# Mutations in a minibinder against Paenibacillus acetyl-CoA acetyltransferase

The target is acetyl-CoA acetyltransferase from Paenibacillus, possibly a single domain of it: MAGMEKPAPVIYEAEAQHTAMVMEVRDRIMNMCGGHMHKYVCVQTIDGHVFEGKLMHIDHCILYLQCTMRDPRAFMNPYNAVLPLVLYELLVITLL

The starting design is a 90-residue minibinder: PLHYIKRSIFKLIFRFQIGEISFEELRERMEPYLRYLERLGIPEVDELLKRVDELAKEIDKYEDSDKEKMFEAFTELTFVLAEVFHVLEQ

Modelled complex:
Amino acid sequence: MAGMEKPAPVIYEAEAQHTAMVMEVRDRIMNMCGGHMHKYVCVQTIDGHVFEGKLMHIDHCILYLQCTMRDPRAFMNPYNAVLPLVLYELLVITLL
Amino acid sequence: PLHYIKRSIFKLIFRFQIGEISFEELRERMEPYLRYLERLGIPEVDELLKRVDELAKEIDKYEDSDKEKMFEAFTELTFVLAEVFHVLEQ
Repeated sequence: MAGMEKPAPVIYEAEAQHTAMVMEVRDRIMNMCGGHMHKYVCVQTIDGHVFEGKLMHIDHCILYLQCTMRDPRAFMNPYNAVLPLVLYELLVITLL
Repeated sequence: PLHYIKRSIFKLIFRFQIGEISFEELRERMEPYLRYLERLGIPEVDELLKRVDELAKEIDKYEDSDKEKMFEAFTELTFVLAEVFHVLEQ
């Protein structure tokens, strides 16, 4: 058991090169998307989700995508929803 | 801790939007993060959080009656929360 000041042991730490690449990818996504605000895009995520929608806003952490949603259980008209997507989880962004 | 709070809040919003959690679950899990933000005592944030509370009540009102209005209110809620973090990141 640690005394009063010892830090918790590190079990995993990404290599510095990997960390730098992740930070650069975040910046690249922001720069590449900056000229395409309010355009329609298709976004694929690391979790296998695929969303199509209008690019509403992007910041250092989050991409805000307006998608037309359908609830097949409710038999209702499509509706617009804004999905906040974490930049580090994005794999592909395609202009539609 | 701000970036953790921000990411946590928006991951909860995402999970609600794709149907993984209910709005009740979202409110319950969001509460500690909103209380953290309130305890910062920043007037601009407090005003935005008042709007968050108003929108949450609208979402409750429309959840079972008017899904379109519910999602419109939820869209505004999402961007009000984005503005909270914009203020905090200045």

The site lies mostly on the target's strands. It has a largely hydrophobic surface formed by Phe51, Ile62, Tyr64 and the stretch from Val82 to Val86, along with the charged residues Arg26, Asp47, Asp59, Asp71 and Glu89.

The binder meets it with two helices. Helix 1 supplies the nonpolar Phe10, Ile13, Phe14 and Ile18 and the polar Lys6, Lys11 and Gln17. Helix 4 lies against target Tyr64, Met76, Tyr79 and Val82. Each variant is made from the best design so far, the incumbent, and compared with it. All structures and binding effects here are computed predictions, not laboratory measurements.

1. Is the His3→Glu variant predicted to weaken or strengthen the binder's association with the target? It does neither. On helix 1, the binder's His3 has no lasting partner, whereas glutamate forms a salt bridge with target Arg26. Pairing charges costs both of them some favorable contact with water, which may cancel the gain. The starting design remains the incumbent.

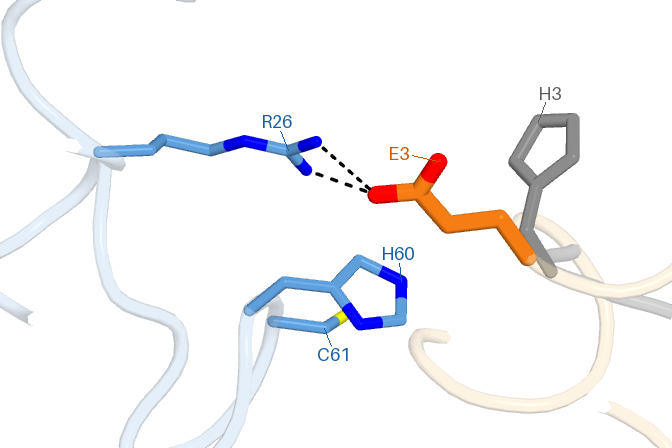
His3→Glu near target Arg26, His60 and Cys61, with the old side chain gray, the new one orange and target residues blue. The close-ups each come from a single predicted structure, whose polar contacts are dashed; the text counts only contacts that most of the models share.

2. Does Thr78→Val disrupt the modelled association? Yes, severely, and it is not kept. The binder's Thr78, on helix 4, rests against target Tyr64, while valine only grazes target Val82. Binder Phe79 also loses target Tyr64, and binder Phe14 and Lys67 lose target Pro84 and Met76. Since valine and threonine are similar in size, the cost may come from these wider changes in fit.

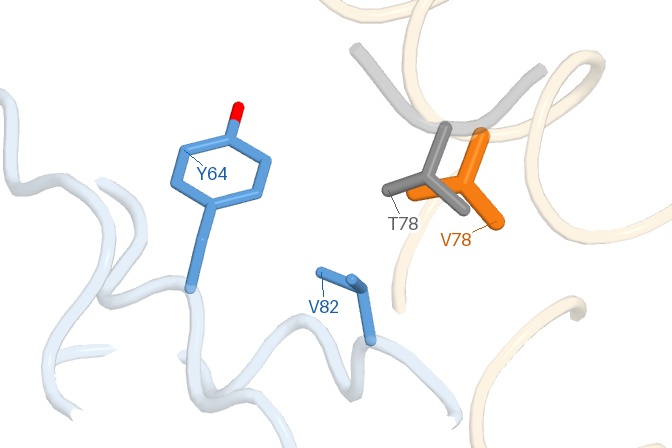
Thr78→Val beside target Tyr64 and Val82.

3. What does Gln17→Glu + Ile18→Leu do to predicted binding? It impairs it greatly, so the incumbent stays. On helix 1, glutamate still touches target Leu83 but loses glutamine's hydrogen bond to the backbone of target Val82. Leucine keeps target Phe51 and adds His49. An unpaired charge against a nonpolar surface is a plausible cause, although the two mutations are not tested apart.

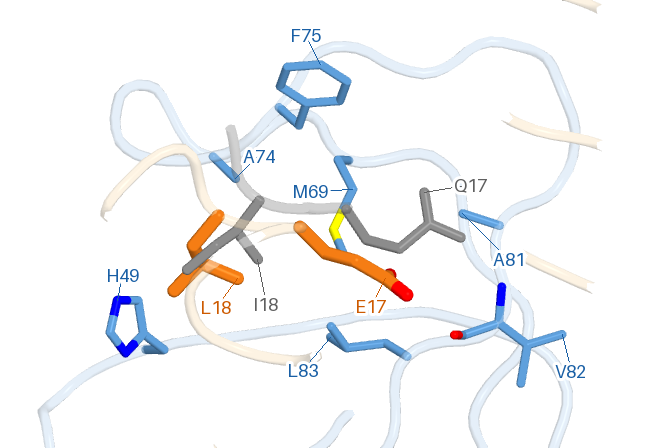
Gln17→Glu + Ile18→Leu with target residues including His49, Val82 and Leu83.

4. If the binder carried Gln17→Val + Thr78→Val + Phe79→Trp, would its computed binding get stronger? No, it would weaken, and the set is dropped. Binder Val17 touches target Met69 and Leu83, but its side chain cannot hydrogen-bond. On helix 4, Val78 meets target Tyr64 and Val82, and Trp79 keeps phenylalanine's partners while reaching target Met56 and His57. The added packing brings no net benefit, and no single mutation can be blamed.

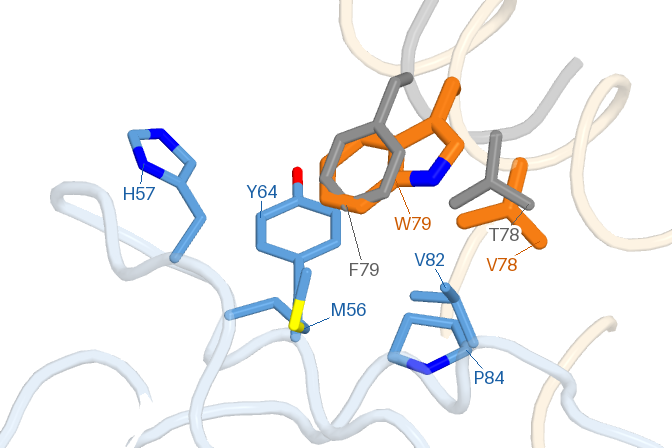
Phe79→Trp + Thr78→Val among target Met56, His57, Tyr64, Val82 and Pro84.

5. Is the Gln17→Met variant predicted to be a stronger binder than the incumbent? No, it is about equivalent, and glutamine stays. Methionine gives up the hydrogen bond to the target backbone but lies along target Ala81, Val82 and Leu83. A long, flexible, uncharged side chain seems able to make up for that bond through packing.

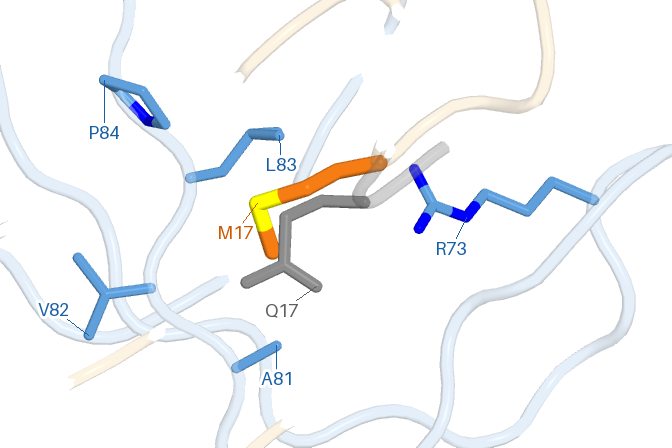
Gln17→Met alongside target Ala81, Val82, Leu83 and Pro84.

6. Does Phe14→His weaken or strengthen the computed association? It weakens it and is set aside. The binder's Phe14, on helix 1, sits among target Phe51, Pro84 and Leu85. Histidine keeps Phe51, touches Leu83 and hydrogen-bonds to the Pro84 backbone, while binder Ile18 loses its hold on target Phe51. The smaller, more polar ring probably suits this hydrophobic patch less well, despite its new bond.

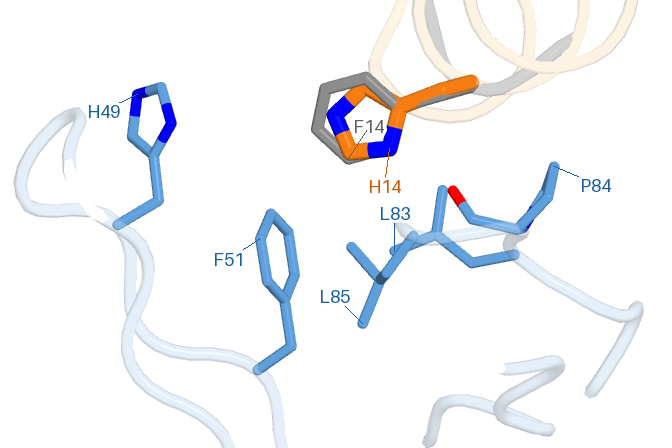
Phe14→His with target Phe51, Leu83, Pro84 and Leu85.

7. Is Phe10→Ile + Phe71→Tyr + Phe79→Leu expected to disrupt association? Yes, badly, and none of it is kept. Binder Tyr71, on helix 4, retains target Tyr79 and adds contact with target Met76 and a hydrogen bond to target Asp71. However, binder positions 10 and 79 both lose target Tyr64 when their rings are replaced, as does binder Thr78. Uncovering that tyrosine is a likely cost, though the mutations cannot be weighed separately.

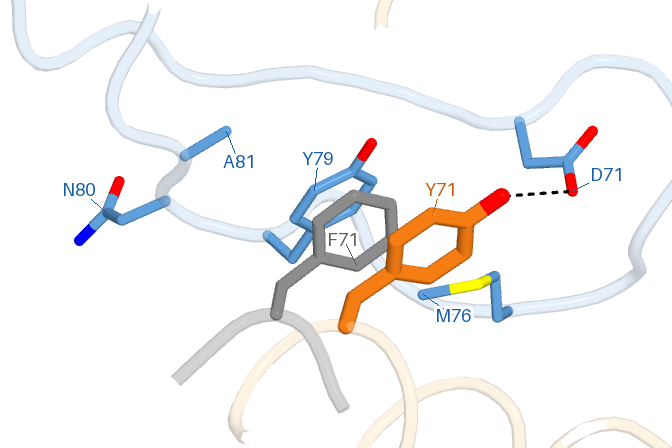
Phe71→Tyr near target Asp71, Met76 and Tyr79.

8. What does His3→Glu + Phe14→Tyr + Phe71→Tyr do to modelled binding? It enhances it, and all three mutations enter the new incumbent. Binder Tyr14 keeps a ring against target Phe51 and Leu85 and adds a hydrogen bond to target Asp47. Binder Glu3 pairs with target Arg26, and binder Tyr71 rests on target Tyr79 as phenylalanine does. Since His3→Glu alone is neutral, the tyrosines probably contribute, but neither is isolated.

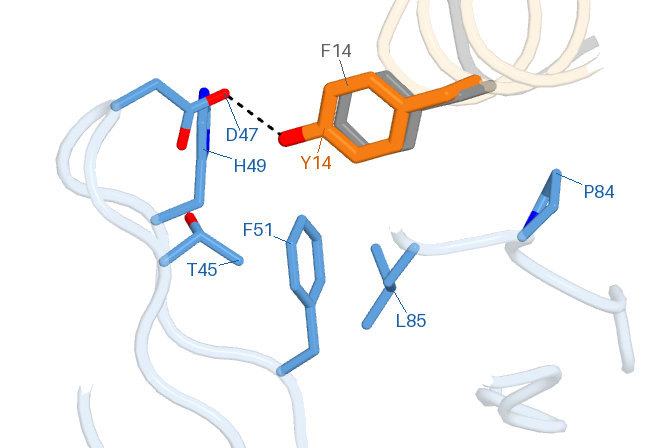
Phe14→Tyr with target Asp47, Phe51, Pro84 and Leu85.

9. Would predicted binding get stronger with Tyr14→Met + Ile18→Met + Glu89→Ser? No, it would weaken sharply, so the incumbent holds. The mutations remove the binder's hydrogen bond to target Asp47, replace both side chains resting on target Phe51, and shorten a helix 4 residue that only brushes target His60. The variant cannot be placed reliably on the target, so there are no trustworthy new contacts to explain the loss.

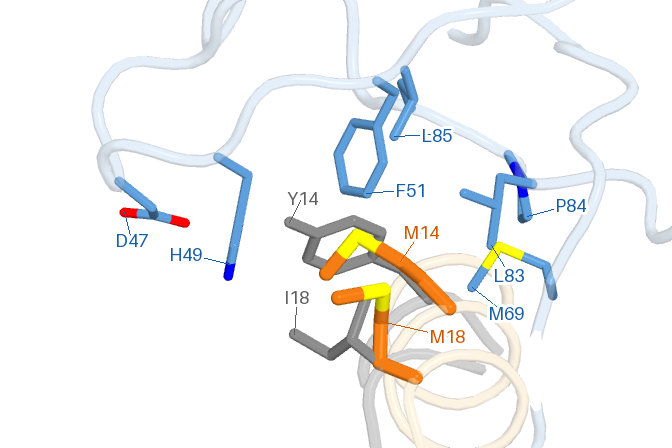
Tyr14→Met + Ile18→Met with target residues including Asp47, Phe51 and Leu85.

10. Is the Ala82→Leu variant computed to bind more strongly than the incumbent? No, more weakly, and alanine stays. Both side chains reach from helix 4 to target Tyr64, but with leucine, binder Thr75 and Thr78 lose target Val82 and Tyr64, and binder Lys11 loses target Val86. The extra bulk may prop the helix away from the strands, even though some contacts form elsewhere.

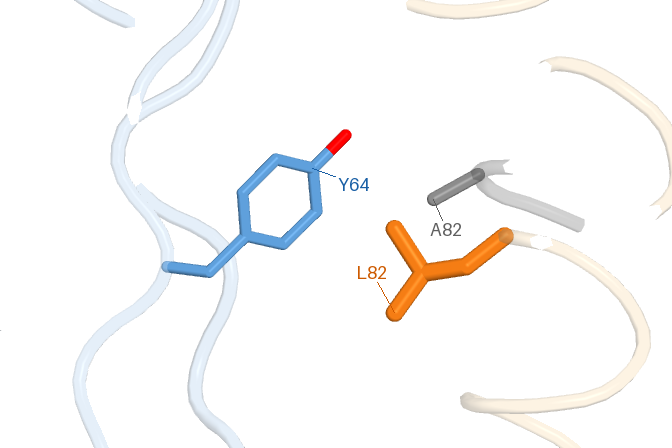
Ala82→Leu next to target Tyr64.

11. Does Glu3→Leu weaken or strengthen the predicted association? It weakens it, so glutamate is retained. Leucine exchanges the salt bridge with target Arg26 for nonpolar contact with target Cys61. Because histidine and glutamate perform alike in the starting design, the bridge may not be the whole explanation: this position may simply suit a polar residue.

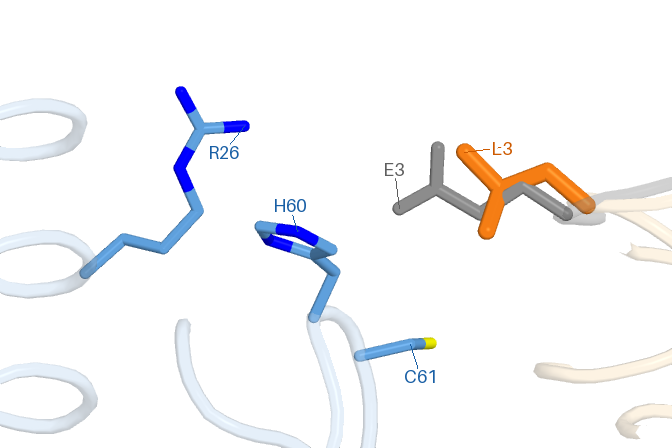
Glu3→Leu near target Arg26, His60 and Cys61.

12. Does Tyr14→Gln + Lys67→Arg + Tyr71→Leu disrupt the computed association? Yes, greatly, and the incumbent is unchanged. Binder Gln14 bonds to the backbone of target Pro84 instead of Asp47 and leaves Phe51. Binder Arg67 trades a salt bridge with target Asp71 for a backbone bond and packing at target Phe75, while binder Leu71 meets target Met76 instead of Tyr79. The whole binder shifts, perhaps because the two lost rings help to seat it.

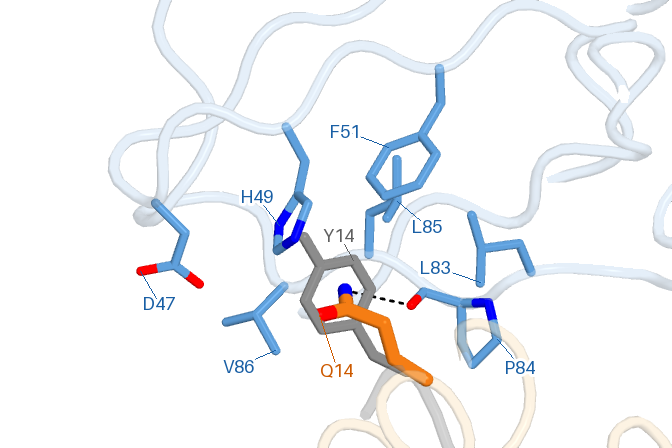
Tyr14→Gln with target Asp47, Phe51, Leu83, Pro84 and Leu85.

13. What is Glu3→Gly + Glu68→Gln + Glu89→Pro expected to do to binding? It impairs it severely and is discarded. Glycine loses the bridge to target Arg26, and proline loses a faint contact with target His60. Binder Gln68 gains target Tyr79, but its neighbor Lys67 parts from target Asp71. Glycine and proline both tend to destabilize helices, which may add to the cost of the lost charge pairs.

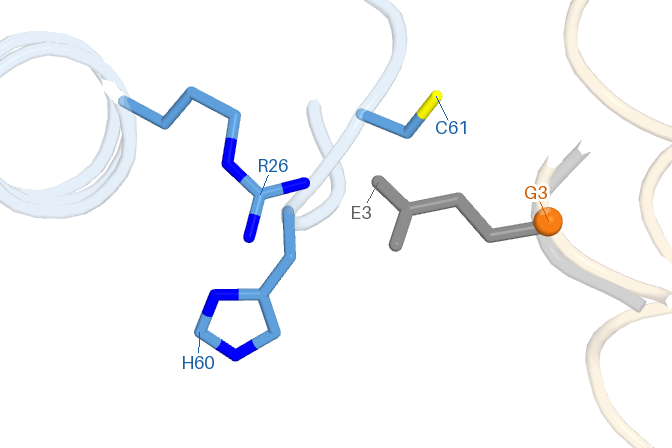
Glu3→Gly near target Arg26, His60 and Cys61.

14. If the binder carried Arg7→Val + Ala82→Ser, would its modelled binding get stronger? Yes, it would, and this variant becomes the incumbent. On helix 1, Arg7 touches target Cys61 and hydrogen-bonds to target Tyr88, but sits near the similarly positive target Arg26. Valine removes that charge and settles against target Val86. Binder Ser82 stays on target Tyr64 and adds a hydrogen bond to it with little extra bulk. Either change, or both, could account for the gain.

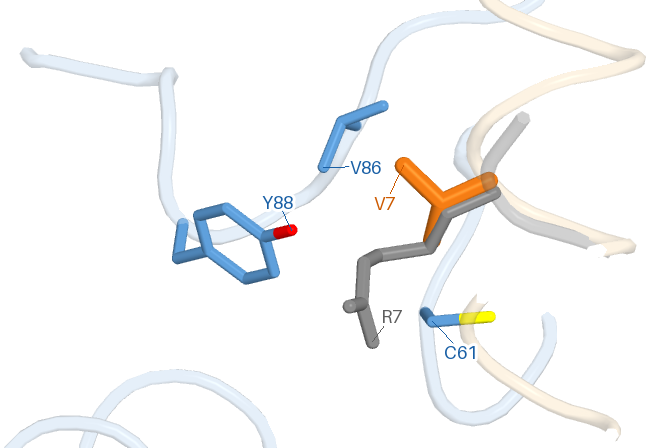
Arg7→Val with target Cys61, Val86 and Tyr88.

15. Is Gln17→Met predicted to give a stronger binder than this incumbent? No, an equivalent one, and it is not adopted. Methionine keeps contact with target Leu83 and loses the bond to the target Val82 backbone. This time it gains no new partners, which suggests that the bond is dispensable when a long, neutral side chain fills the space.

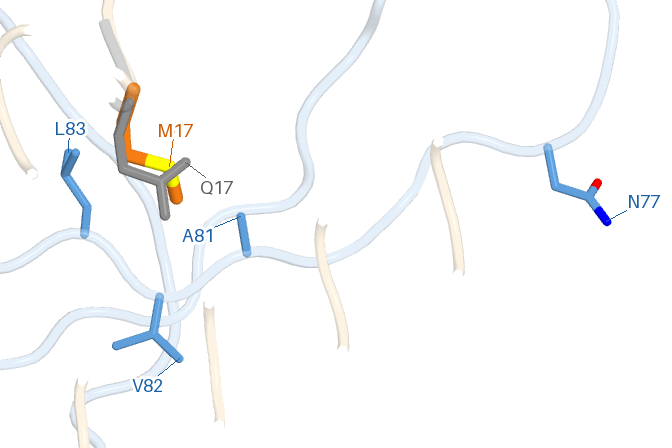
Gln17→Met beside target Asn77, Ala81, Val82 and Leu83.

16. Does Phe79→Trp weaken or strengthen the modelled association? It strengthens it, and the mutation is carried forward. The larger ring keeps target Tyr64 and Val82 and extends to Met56 and His57. Binder Gln17 and Tyr71 also gain hydrogen bonds to target Tyr79 and Asp71, respectively. Broader coverage of the strands probably drives the gain. Here tryptophan acts alone, suggesting that variant 4 suffers from its other mutations or its different background.

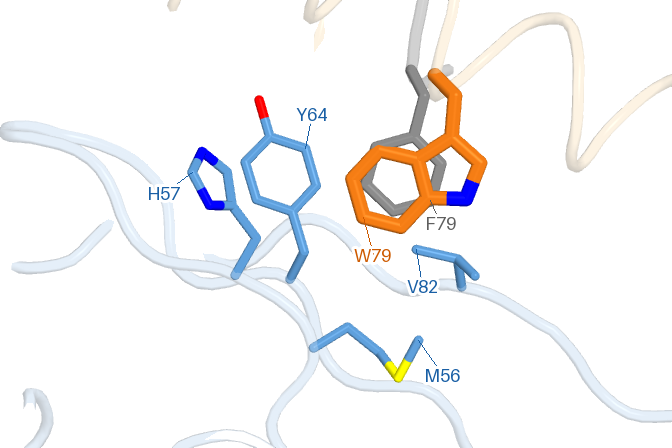
Phe79→Trp among target Met56, His57, Tyr64 and Val82.

17. Does Glu3→Pro + Gln17→Ser disrupt the predicted association? Yes, it does, and neither mutation is kept. Proline cannot pair with target Arg26. Serine only skims target Met69 and Leu83, apparently too short to make glutamine's hydrogen bonds to target Tyr79 and Val82. Helix 1 thus loses contacts in two places, and either loss could matter.

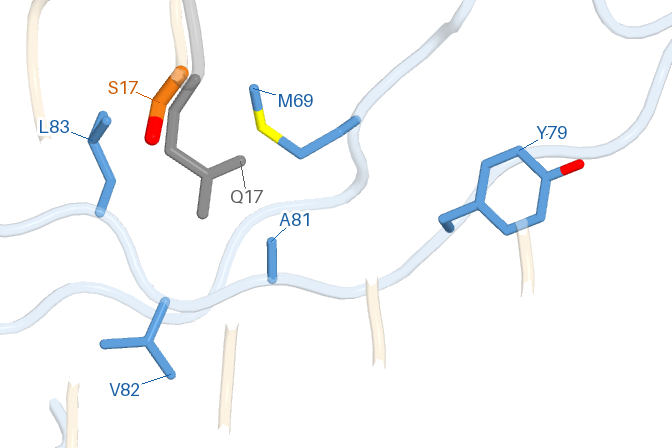
Gln17→Ser with target Met69, Tyr79, Val82 and Leu83.

18. What does Gln17→Met + Thr78→Val do to computed binding? It leaves it about unchanged, so the incumbent stands. Methionine replaces glutamine's hydrogen bonds with packing along target Val82 and Leu83. Valine sits against target Tyr64 and Val82, which binder Thr78 now only grazes. The contrast with variant 2, where valine fails to reach target Tyr64, suggests that this mutation's effect depends on its neighbors.

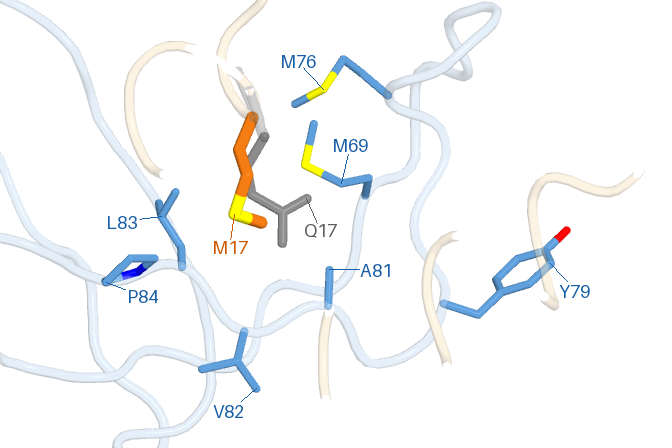
Gln17→Met with target residues including Tyr79, Val82 and Leu83.

19. Would Lys11→Arg + Ser82→Asp make predicted binding stronger? No, it would make it much weaker, and the pair is rejected. On helix 1, arginine keeps the salt bridge to target Glu89 but loses target Val86. Aspartate still hydrogen-bonds to target Tyr64, yet brings a negative charge near target Asp59. The binder shifts, and its Gln17 loses the bond to target Tyr79. Repulsion and lost packing are both plausible causes.

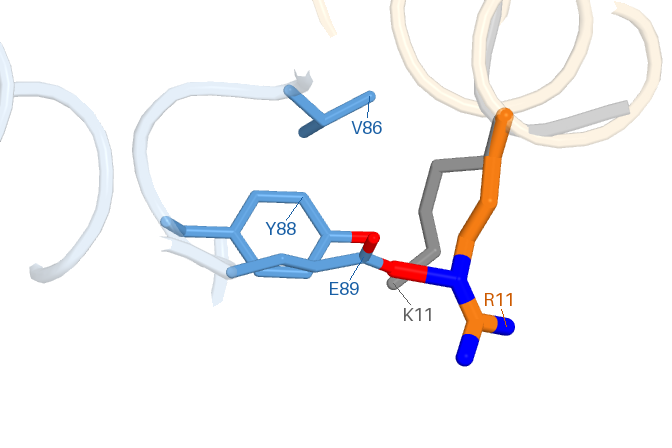
Lys11→Arg near target Val86, Tyr88 and Glu89, with the old binder superimposed on the new pose.

The best design overall is variant 16, predicted to bind far better than the start, with a confidently modelled interface. It carries His3→Glu + Arg7→Val + Phe14→Tyr + Phe71→Tyr + Phe79→Trp + Ala82→Ser.

Its sequence is: PLEYIKVSIFKLIYRFQIGEISFEELRERMEPYLRYLERLGIPEVDELLKRVDELAKEIDKYEDSDKEKMYEAFTELTWVLSEVFHVLEQ

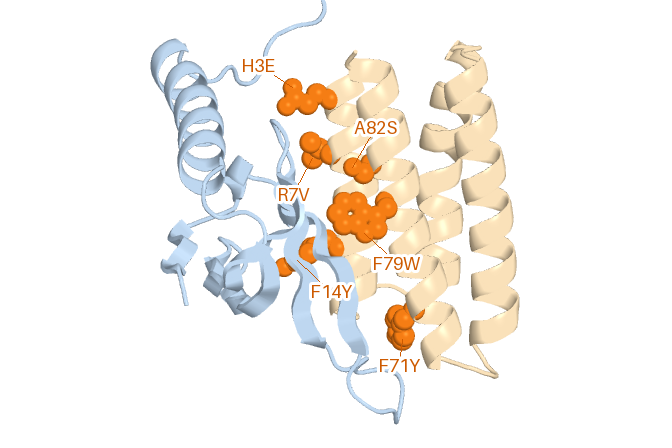
The final complex, with the target pale blue, the binder pale orange and side chains that differ from the start as orange spheres.

What does this target want from a binder? The predictions favor aromatic side chains over its hydrophobic strands: binder Phe10 and Trp79 around target Tyr64, and binder Tyr14 on target Phe51 and Leu85, with its hydroxyl reaching Asp47. Binder Tyr71 similarly combines packing with a hydrogen bond to target Asp71. Of these, only Trp79 shows a gain as a single mutation.

Around that core, the predictions favor a small, uncharged residue at binder position 82, together with valine at 7, and a long, neutral glutamine or methionine at 17. Threonine is the safer choice at 78. Binder Glu3, Lys6 and Lys11 complement target Arg26, Asp59 and Glu89, respectively.

The predictions disfavor leucine at binder positions 3 and 82 and histidine at 14. With less certainty, since the evidence comes from combined mutations, they also argue against removing the aromatic rings, placing negative charge at 17 or 82, shortening residue 17, and putting glycine or proline into the contacting helices.